Changes to a minibinder against a DUF4174 domain

The target was a DUF4174 domain-containing protein from Psychroserpens, possibly a single domain of it. The site combined a tryptophan-bearing loop with nearby helices. All structures and binding effects described here were predicted by computation, and none was measured.

Target sequence: MKLHNILLCSLITFLSFQMNAQDLLKHQWKDRVLLIATNNTNTPKFQNQLKTLQNQEKNLKYRKLIIYQITPSYYSQRVSEENKWTKRPELYQKMKTNDNTFEVILIGLDGGEKLRQNELLTTNKLFAIIDGMPMRRAETGNKN

Starting binder, 84 residues: MIEKVLKVLRLLSSVLEKIIKNSKDFDEAKEKAQKAFNKIFKKVFGVDILDFEGLTEEEKKAKKILFPHFSMMFVTEWYKVKNS

Computed backbone of the complex, before any changes:
């Protein structure tokens, strides 16, 4: 049963990739996560997205937001000029859902996806979405 | 897996009010609630939720399902206690 064995091996490989995505699981109830996904780091949209975030360190830290740059082979948790790229193809494979060259994905404290779009995400929209989250409002004491 | 997920949520529901009432602020309540969740998860699933390499795929899926529900339960109870 050659086909049966191929399907079994495929399932085992798929489960291995899911287990290797544990980097994001560590952020649940600790950090919010913004993933900036691209298959080409030299594109203007990707570079412009990085520029919009580079002057925002205090505002990002205040919201406990961690930034990930992810490509088909590597990721980095930095948005500065001195990125530190770590080889991890599984992260892009698991998180990217289409063939578009650019995608941003926002994950809340609960681990749930809150935004996914192929357009550049402005800091005004990013912060407005985060500041409206129930956990964020409770965290900052915004009680009505 | 669904039975265990529901059991965790039921047990968590039974302790959140007391945790929040016995906490001085949001940060303390959140810390205590997370510790309670970790203990309940270990009691029901038999593994430490913080040991990511030790979790099976089923347990990882359970964690992924549980945290959104836990988060909503916690925030709901926080405001209920805070407004009473």
């Amino acid at each position: 049963m050659k086909l049966h064995n191929i399907l079994l091996c495929s399932l085992i490989t798929f489960l291995s990739f899911q287990m290797n995505a544990q980097d994001l699981l560590k952020h649940q109830w600790k950090d919010r996560v913004l993933l900036i996904a691209t298959n080409n780091t030299n594109t203007p949209k990707f570079q412009n997205q990085l520029k919009t975030l580079q002057n925002q360190e205090k505002n990002l830290k205040y919201r406990k937001l961690i930034i990930y740059q992810i490509t088909p082979s590597y990721y980095s948790q930095r948005v500065s000029e001195e990125n530190k790229w770590t080889k991890r193809p599984e992260l892009y494979q698991k998180m990217k859902t289409n063939d578009n060259t650019f995608e941003v994905i926002l994950i809340g404290l609960d681990g749930g996806e809150k935004l996914r779009q192929n357009e550049l995400l402005t800091t005004n929209k990013l912060f407005a979405i985060i500041d409206g989250m129930p956990m964020r409002r409770a965290e900052t004491g915004n009680k009505n | 897996m669904i039975e265990k997920v529901l059991k965790v949520l039921r047990l968590l529901s039974s302790v959140l009010e007391k945790i929040i009432k016995n906490s001085k602020d949001f940060d303390e309540a959140k810390e205590k609630a997370q510790k309670a969740f970790n203990k309940i998860f270990k009691k029901v699933f038999g593994v430490d939720i913080l040991d990511f390499e030790g979790l099976t795929e089923e347990e990882k899926k359970a964690k992924k399902i549980l945290f959104p529900h836990f988060s909503m339960m916690f925030v709901t109870e926080w405001y209920k206690v805070k407004n009473s």

In the starting model, the binder's second and third helices met the target around its Trp29, Met135 and Ala138, while a binder loop lay against target Leu25. Each mutant was made from, and compared with, the baseline, meaning the best design up to that point.

F67Q was predicted to be very harmful. Phe67, in the binder's third helix, had packed against target Gln28 and Trp29. The mutant could not be placed reliably on the target, perhaps because a flexible amide was a poor substitute for the ring's broad nonpolar surface.

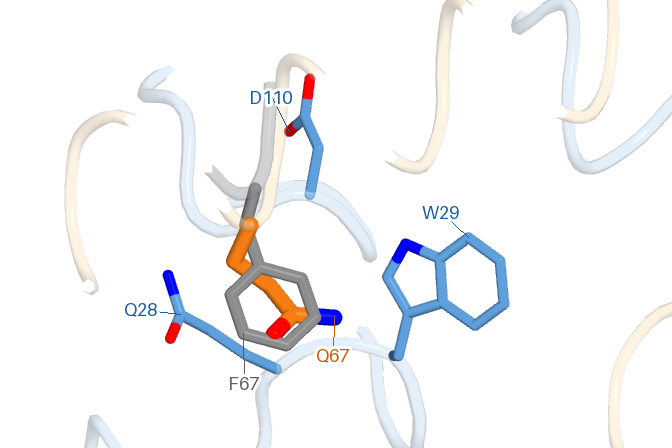
F67Q is shown with target Gln28, Trp29 and Asp110, with the old side chain gray, the new one orange and target residues blue. Here and below, any dashes link polar atoms that lie close in one sampled model; the text follows the consensus of the predictions, so the two can differ.

P68N+S71R+Y79R lowered predicted affinity. In the third helix, Pro68 had grazed target Asp110, Ser71 had hydrogen-bonded to Trp29, and Tyr79 had bonded to the Ala138 backbone and packed against Ala138 and Lys143. No dependable binding mode emerged. Arginine may have been too large for position 71, but the changes were not separated.

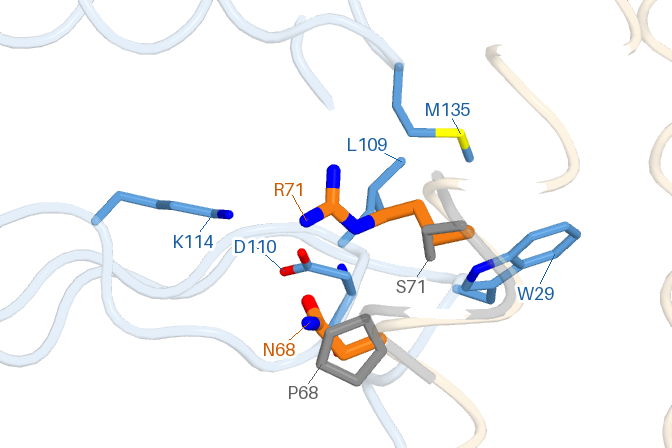
S71R and P68N are shown near target Trp29, Asp110 and Met135.

Predicted affinity fell sharply with F26E+Q34E+K63N. In the second helix, Phe26 had rested on target Ala138 and Glu139, and Gln34 on Trp29; in the third, Lys63 had brushed Leu25 and Gln28. The mutant's placement was uncertain. Replacing a ring with a negative charge beside target Glu139 was one plausible cause.

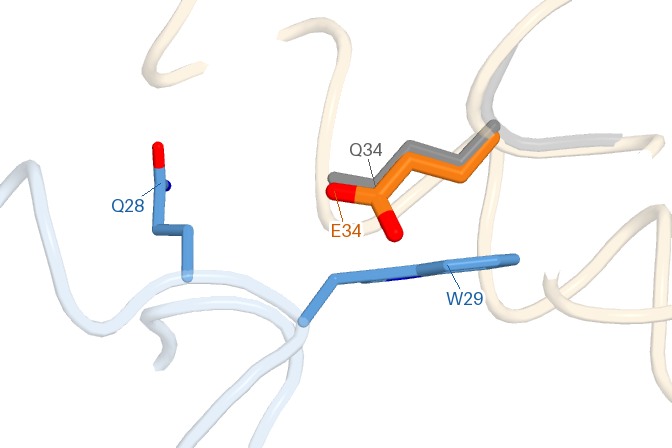
Q34E is shown beside target Gln28 and Trp29.

V75T was predicted to be harmful. Val75, in the third helix, had packed on target Pro134 and Met135. Threonine has nearly the same shape but exchanges a methyl for a hydroxyl. It left the complex poorly defined, suggesting that this greasy patch favored a nonpolar partner.

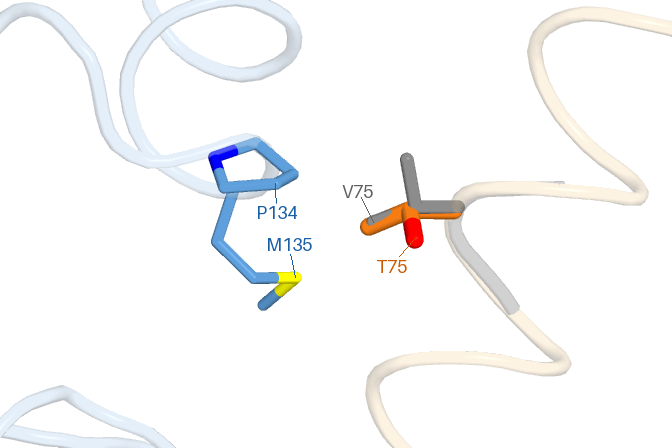
V75T is shown with target Pro134 and Met135.

For P68Y+F70H+V75Y, predicted affinity was much lower. These third-helix changes put large rings where proline had skimmed target Asp110 and valine had met Pro134 and Met135. They also replaced Phe70, which lay against target Trp29, with a more polar ring. Without a reliable model, crowding and lost packing were both possible explanations.

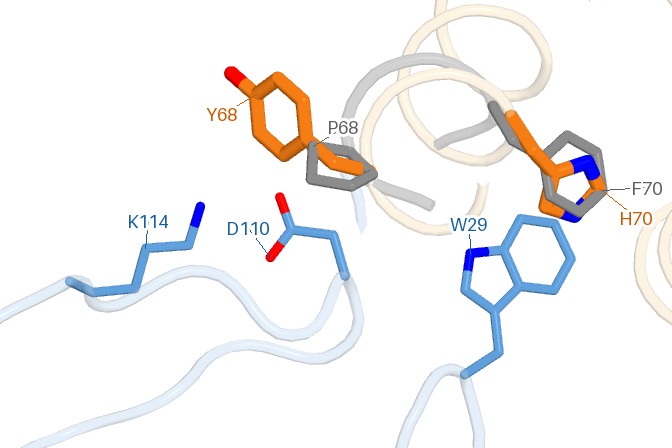
P68Y and F70H are shown near target Trp29, Asp110 and Lys114.

E57Y+F70T was predicted to be harmful. Glu57, in the third helix, had made no lasting target contact, whereas Phe70 had packed on target Trp29. The mutant's position was unresolved, and loss of the phenylalanine ring seemed the likelier cause, though it was not tested alone.

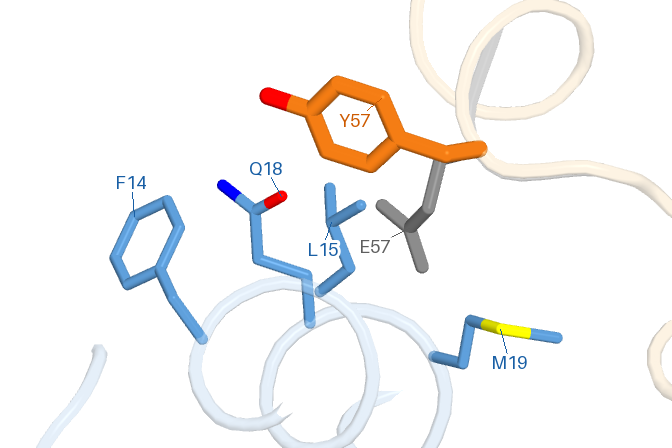
E57Y is shown near target Phe14, Leu15, Gln18 and Met19.

F52Y+S71A raised predicted affinity and became the baseline. In the binder's loop, Phe52 had touched target Leu25 and Lys26, and tyrosine kept the Leu25 contact. At position 71, alanine packed on target Trp29 where serine had hydrogen-bonded to it. A small nonpolar group may have suited the tryptophan ring, but either change could have supplied the gain.

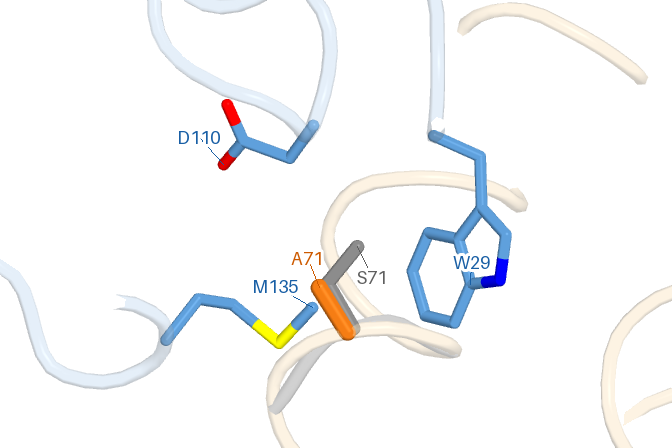
S71A is shown with target Trp29, Asp110 and Met135.

Y79L was predicted to be helpful and was carried forward. Tyrosine had packed on target Ala138 and hydrogen-bonded to its backbone, while leucine made no persistent contact. Elsewhere, binder Phe67 gained packing on target Asp110, and binder His69 lost it on target Ser10. These contacts did not clearly explain the gain.

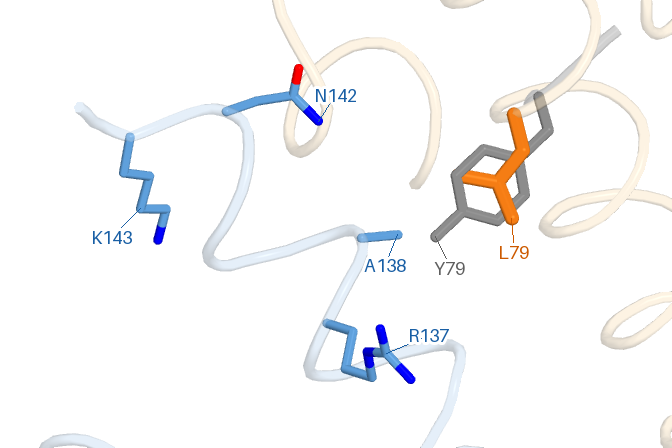
Y79L is shown near target Arg137, Ala138, Asn142 and Lys143.

With F67N, predicted affinity was lower. Phenylalanine had packed on target Gln28, Trp29 and Asp110; asparagine hydrogen-bonded to Gln28 and still touched Trp29. Binder Lys30 and Phe74 lost contacts with Trp29, His69 regained its packing on target Ser10, and Asp27 came close to the like charge of target Glu139. The new bond apparently did not make up for the missing ring.

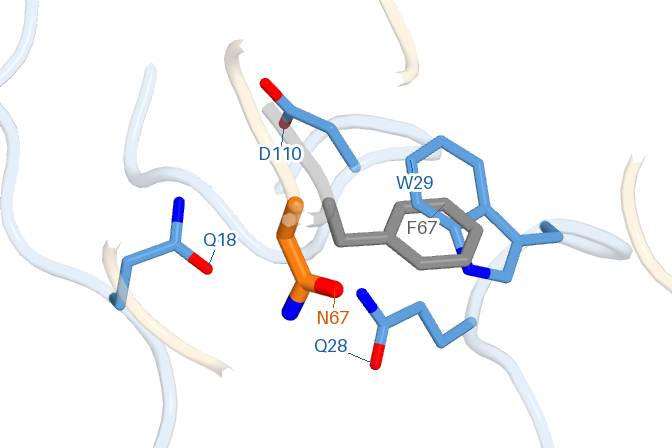
F67N is shown with target Gln18, Gln28, Trp29 and Asp110.

E53L was predicted to be strongly harmful. Glu53, in the binder's loop, had hydrogen-bonded to target Gln22. Leucine's side chain cannot make such bonds and probably suited this polar spot badly; no convincing complex was obtained.

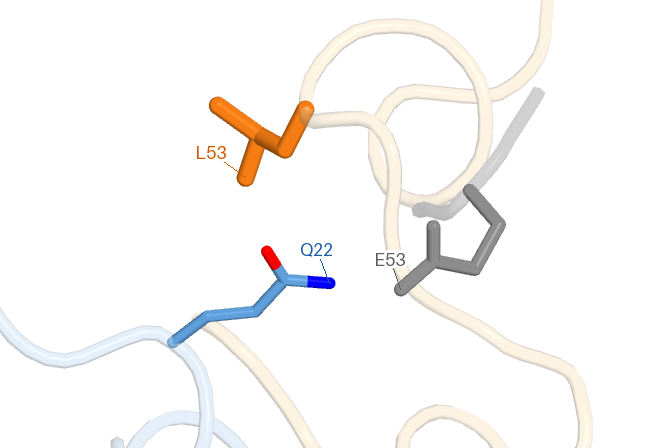
E53L is shown beside target Gln22.

E53R also lowered predicted affinity, though less severely. Arginine only grazed target Gln22, and the hydrogen bond was lost. Polarity alone thus seemed insufficient, and glutamate's charge or length probably mattered.

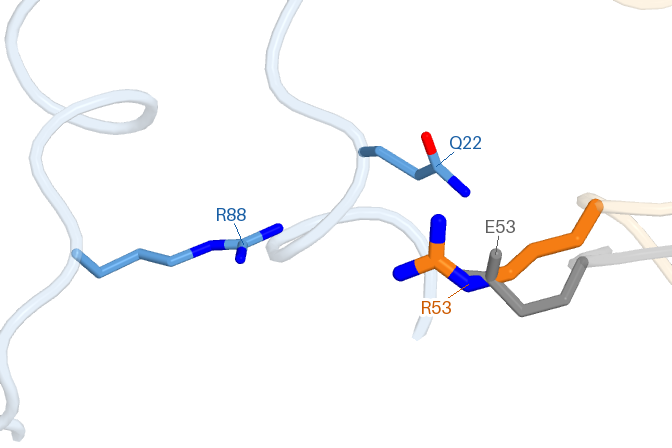
E53R is shown with target Gln22 and Arg88.

E53L+T56S gave much lower predicted affinity and no trustworthy placement. Thr56, in the same binder loop, had no stable target contact. Shortening it did not rescue the replacement of Glu53, the partner of target Gln22.

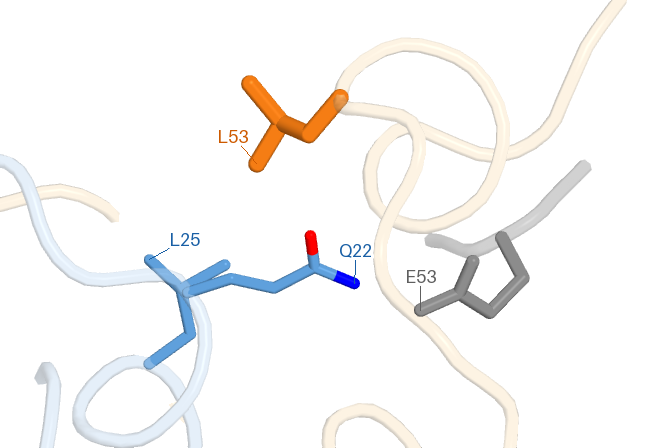
E53L is shown near target Gln22 and Leu25.

K30M was predicted to be very harmful. Lys30, in the second helix, had packed on target Trp29 and hydrogen-bonded to its backbone, despite lying near the like charge of target Lys64. Methionine has a similar reach but no amino group to donate a bond, which may explain why the complex became ill defined.

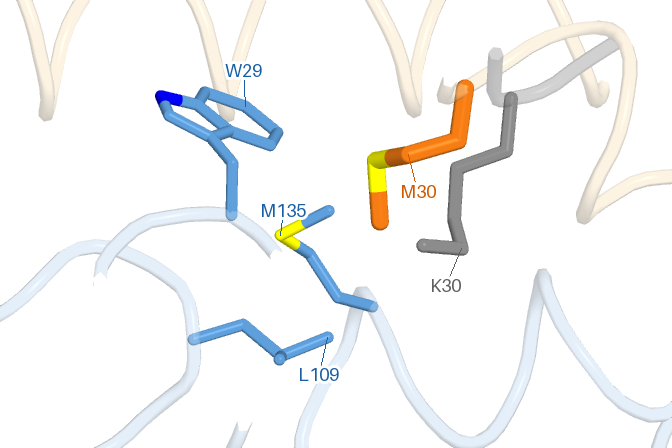
K30M is shown with target Trp29, Leu109 and Met135.

Predicted affinity dropped steeply for K30F+Y52F. Binder position 30 again lost the amino group that reached the target's Trp29 backbone, and Tyr52, by then packed on target Gln22 and Leu25, lost its hydroxyl. No binding mode was clear. The result was consistent with a need for lysine, although the loop change may have contributed.

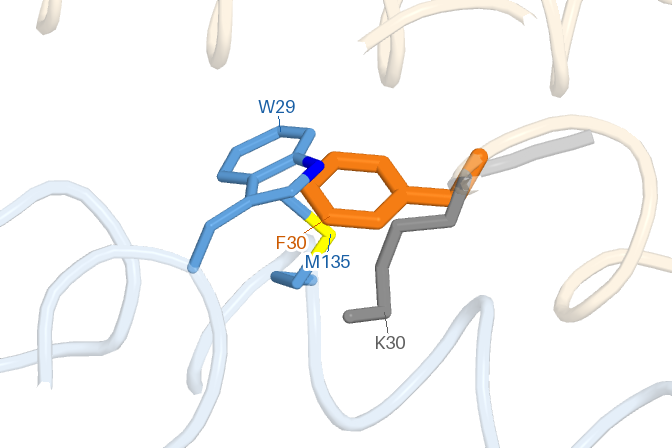
K30F is shown beside target Trp29 and Met135.

K63R+F67N+H69A, all in the third helix, was predicted to be helpful and became the baseline. Lys63 had only brushed target Leu25 and Gln28, but arginine hydrogen-bonded to Gln28 and the Met19 backbone. Asn67 gave up phenylalanine's packing on Gln28 and Asp110, bonded to Gln18 and Gln28, and still touched Trp29. Ala69 had no steady contact, where histidine had skimmed target Ser10.

The binder also shifted: its Leu50 gained a backbone hydrogen bond with target Gln22, and its Tyr52 packed on Asn20 in place of Gln22. Binder Lys30 lost some contact with Trp29, and Asp27 approached target Glu139. Since F67N alone had lowered predicted affinity, asparagine may have needed arginine beside it to form a polar network, though H69A could also have mattered.

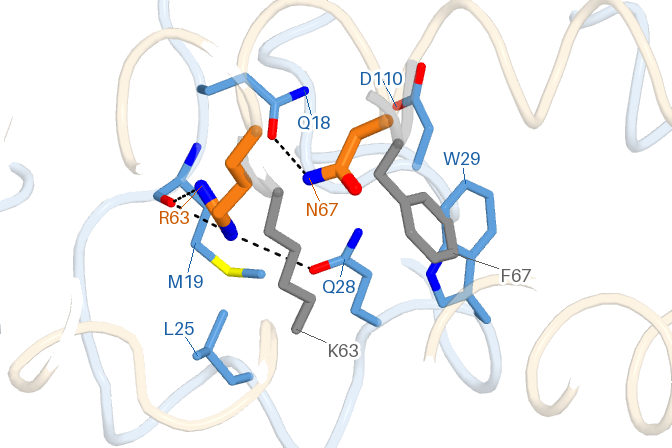
F67N and K63R are shown with target Gln18, Met19, Gln28 and Trp29.

P68Y was predicted to be highly harmful. Proline had lightly touched target Gln18 and Asp110, while tyrosine grazed only Asp110. The binder moved, breaking the bonds from its Arg63 to target Met19 and from its Asn67 to target Gln18. The bulky ring probably dislodged this neighboring network.

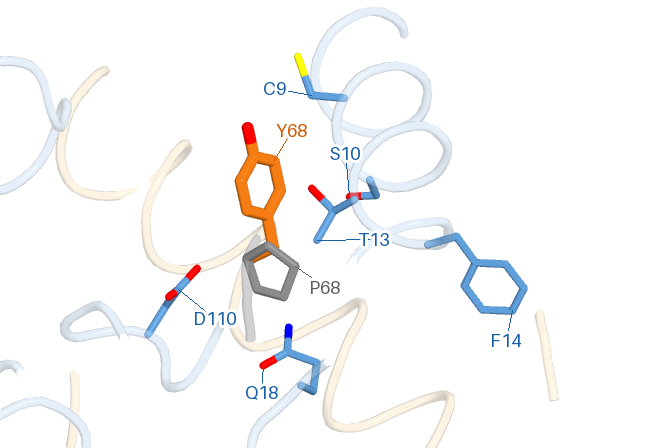
P68Y is shown near target Phe14, Gln18 and Asp110.

With Q34V, predicted affinity was higher, and the change was kept. Both glutamine and valine packed on target Trp29 from the second helix, so the contacts did not explain the difference. A compact nonpolar side chain may simply have suited the ring better.

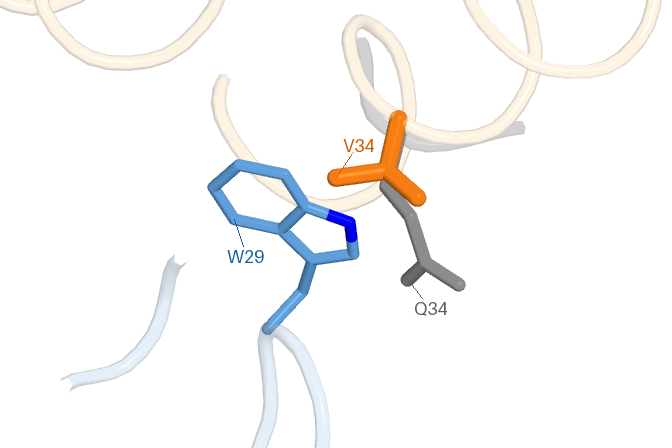
Q34V is shown beside target Trp29.

The best design overall carried Q34V+F52Y+K63R+F67N+H69A+S71A+Y79L. Its predicted affinity was much higher than that of the starting binder, and its interface was modelled with confidence.

Final binder: MIEKVLKVLRLLSSVLEKIIKNSKDFDEAKEKAVKAFNKIFKKVFGVDILDYEGLTEEEKKARKILNPAFAMMFVTEWLKVKNS

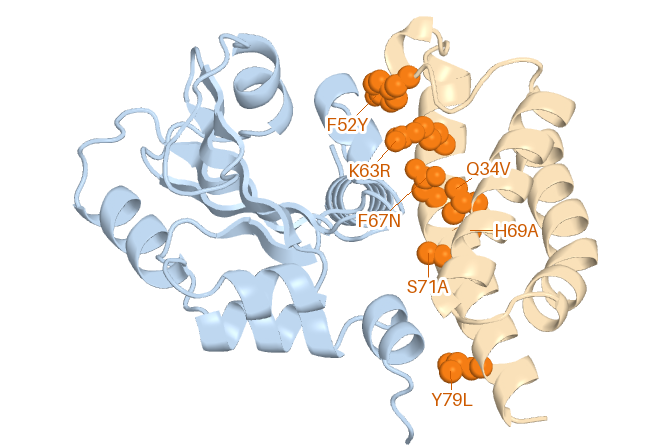
The final complex is shown with the target pale blue, the binder pale orange and the side chains that differ from the start as orange spheres.

For this target, the predictions favored nonpolar cover for Trp29, supplied by binder Val34, Phe70 and Ala71, and for the patch at target Pro134, Met135 and Ala138, supplied by Phe26, Phe74 and Val75. Of these binder positions, only 34 and 75 were tested alone. Leucine was preferred to tyrosine at 79, despite making no steady contact.

Around that core, the predictions favored specific polar partners. Binder Lys30 donated a hydrogen bond to the target's Trp29 backbone. Glu53 met target Gln22 and, in the final model, formed a salt bridge with Lys94, while neighboring Tyr52 lay on Asn20 and Leu25. Binder Arg63 and Asn67, introduced together with Ala69, bonded to the surface formed by target Gln18, Met19 and Gln28. The predictions argued against nonpolar replacements at binder positions 30 and 53, charge reversal at 53, a hydroxyl at 75, a bulky ring at 68, and an amide at 67 without the accompanying changes.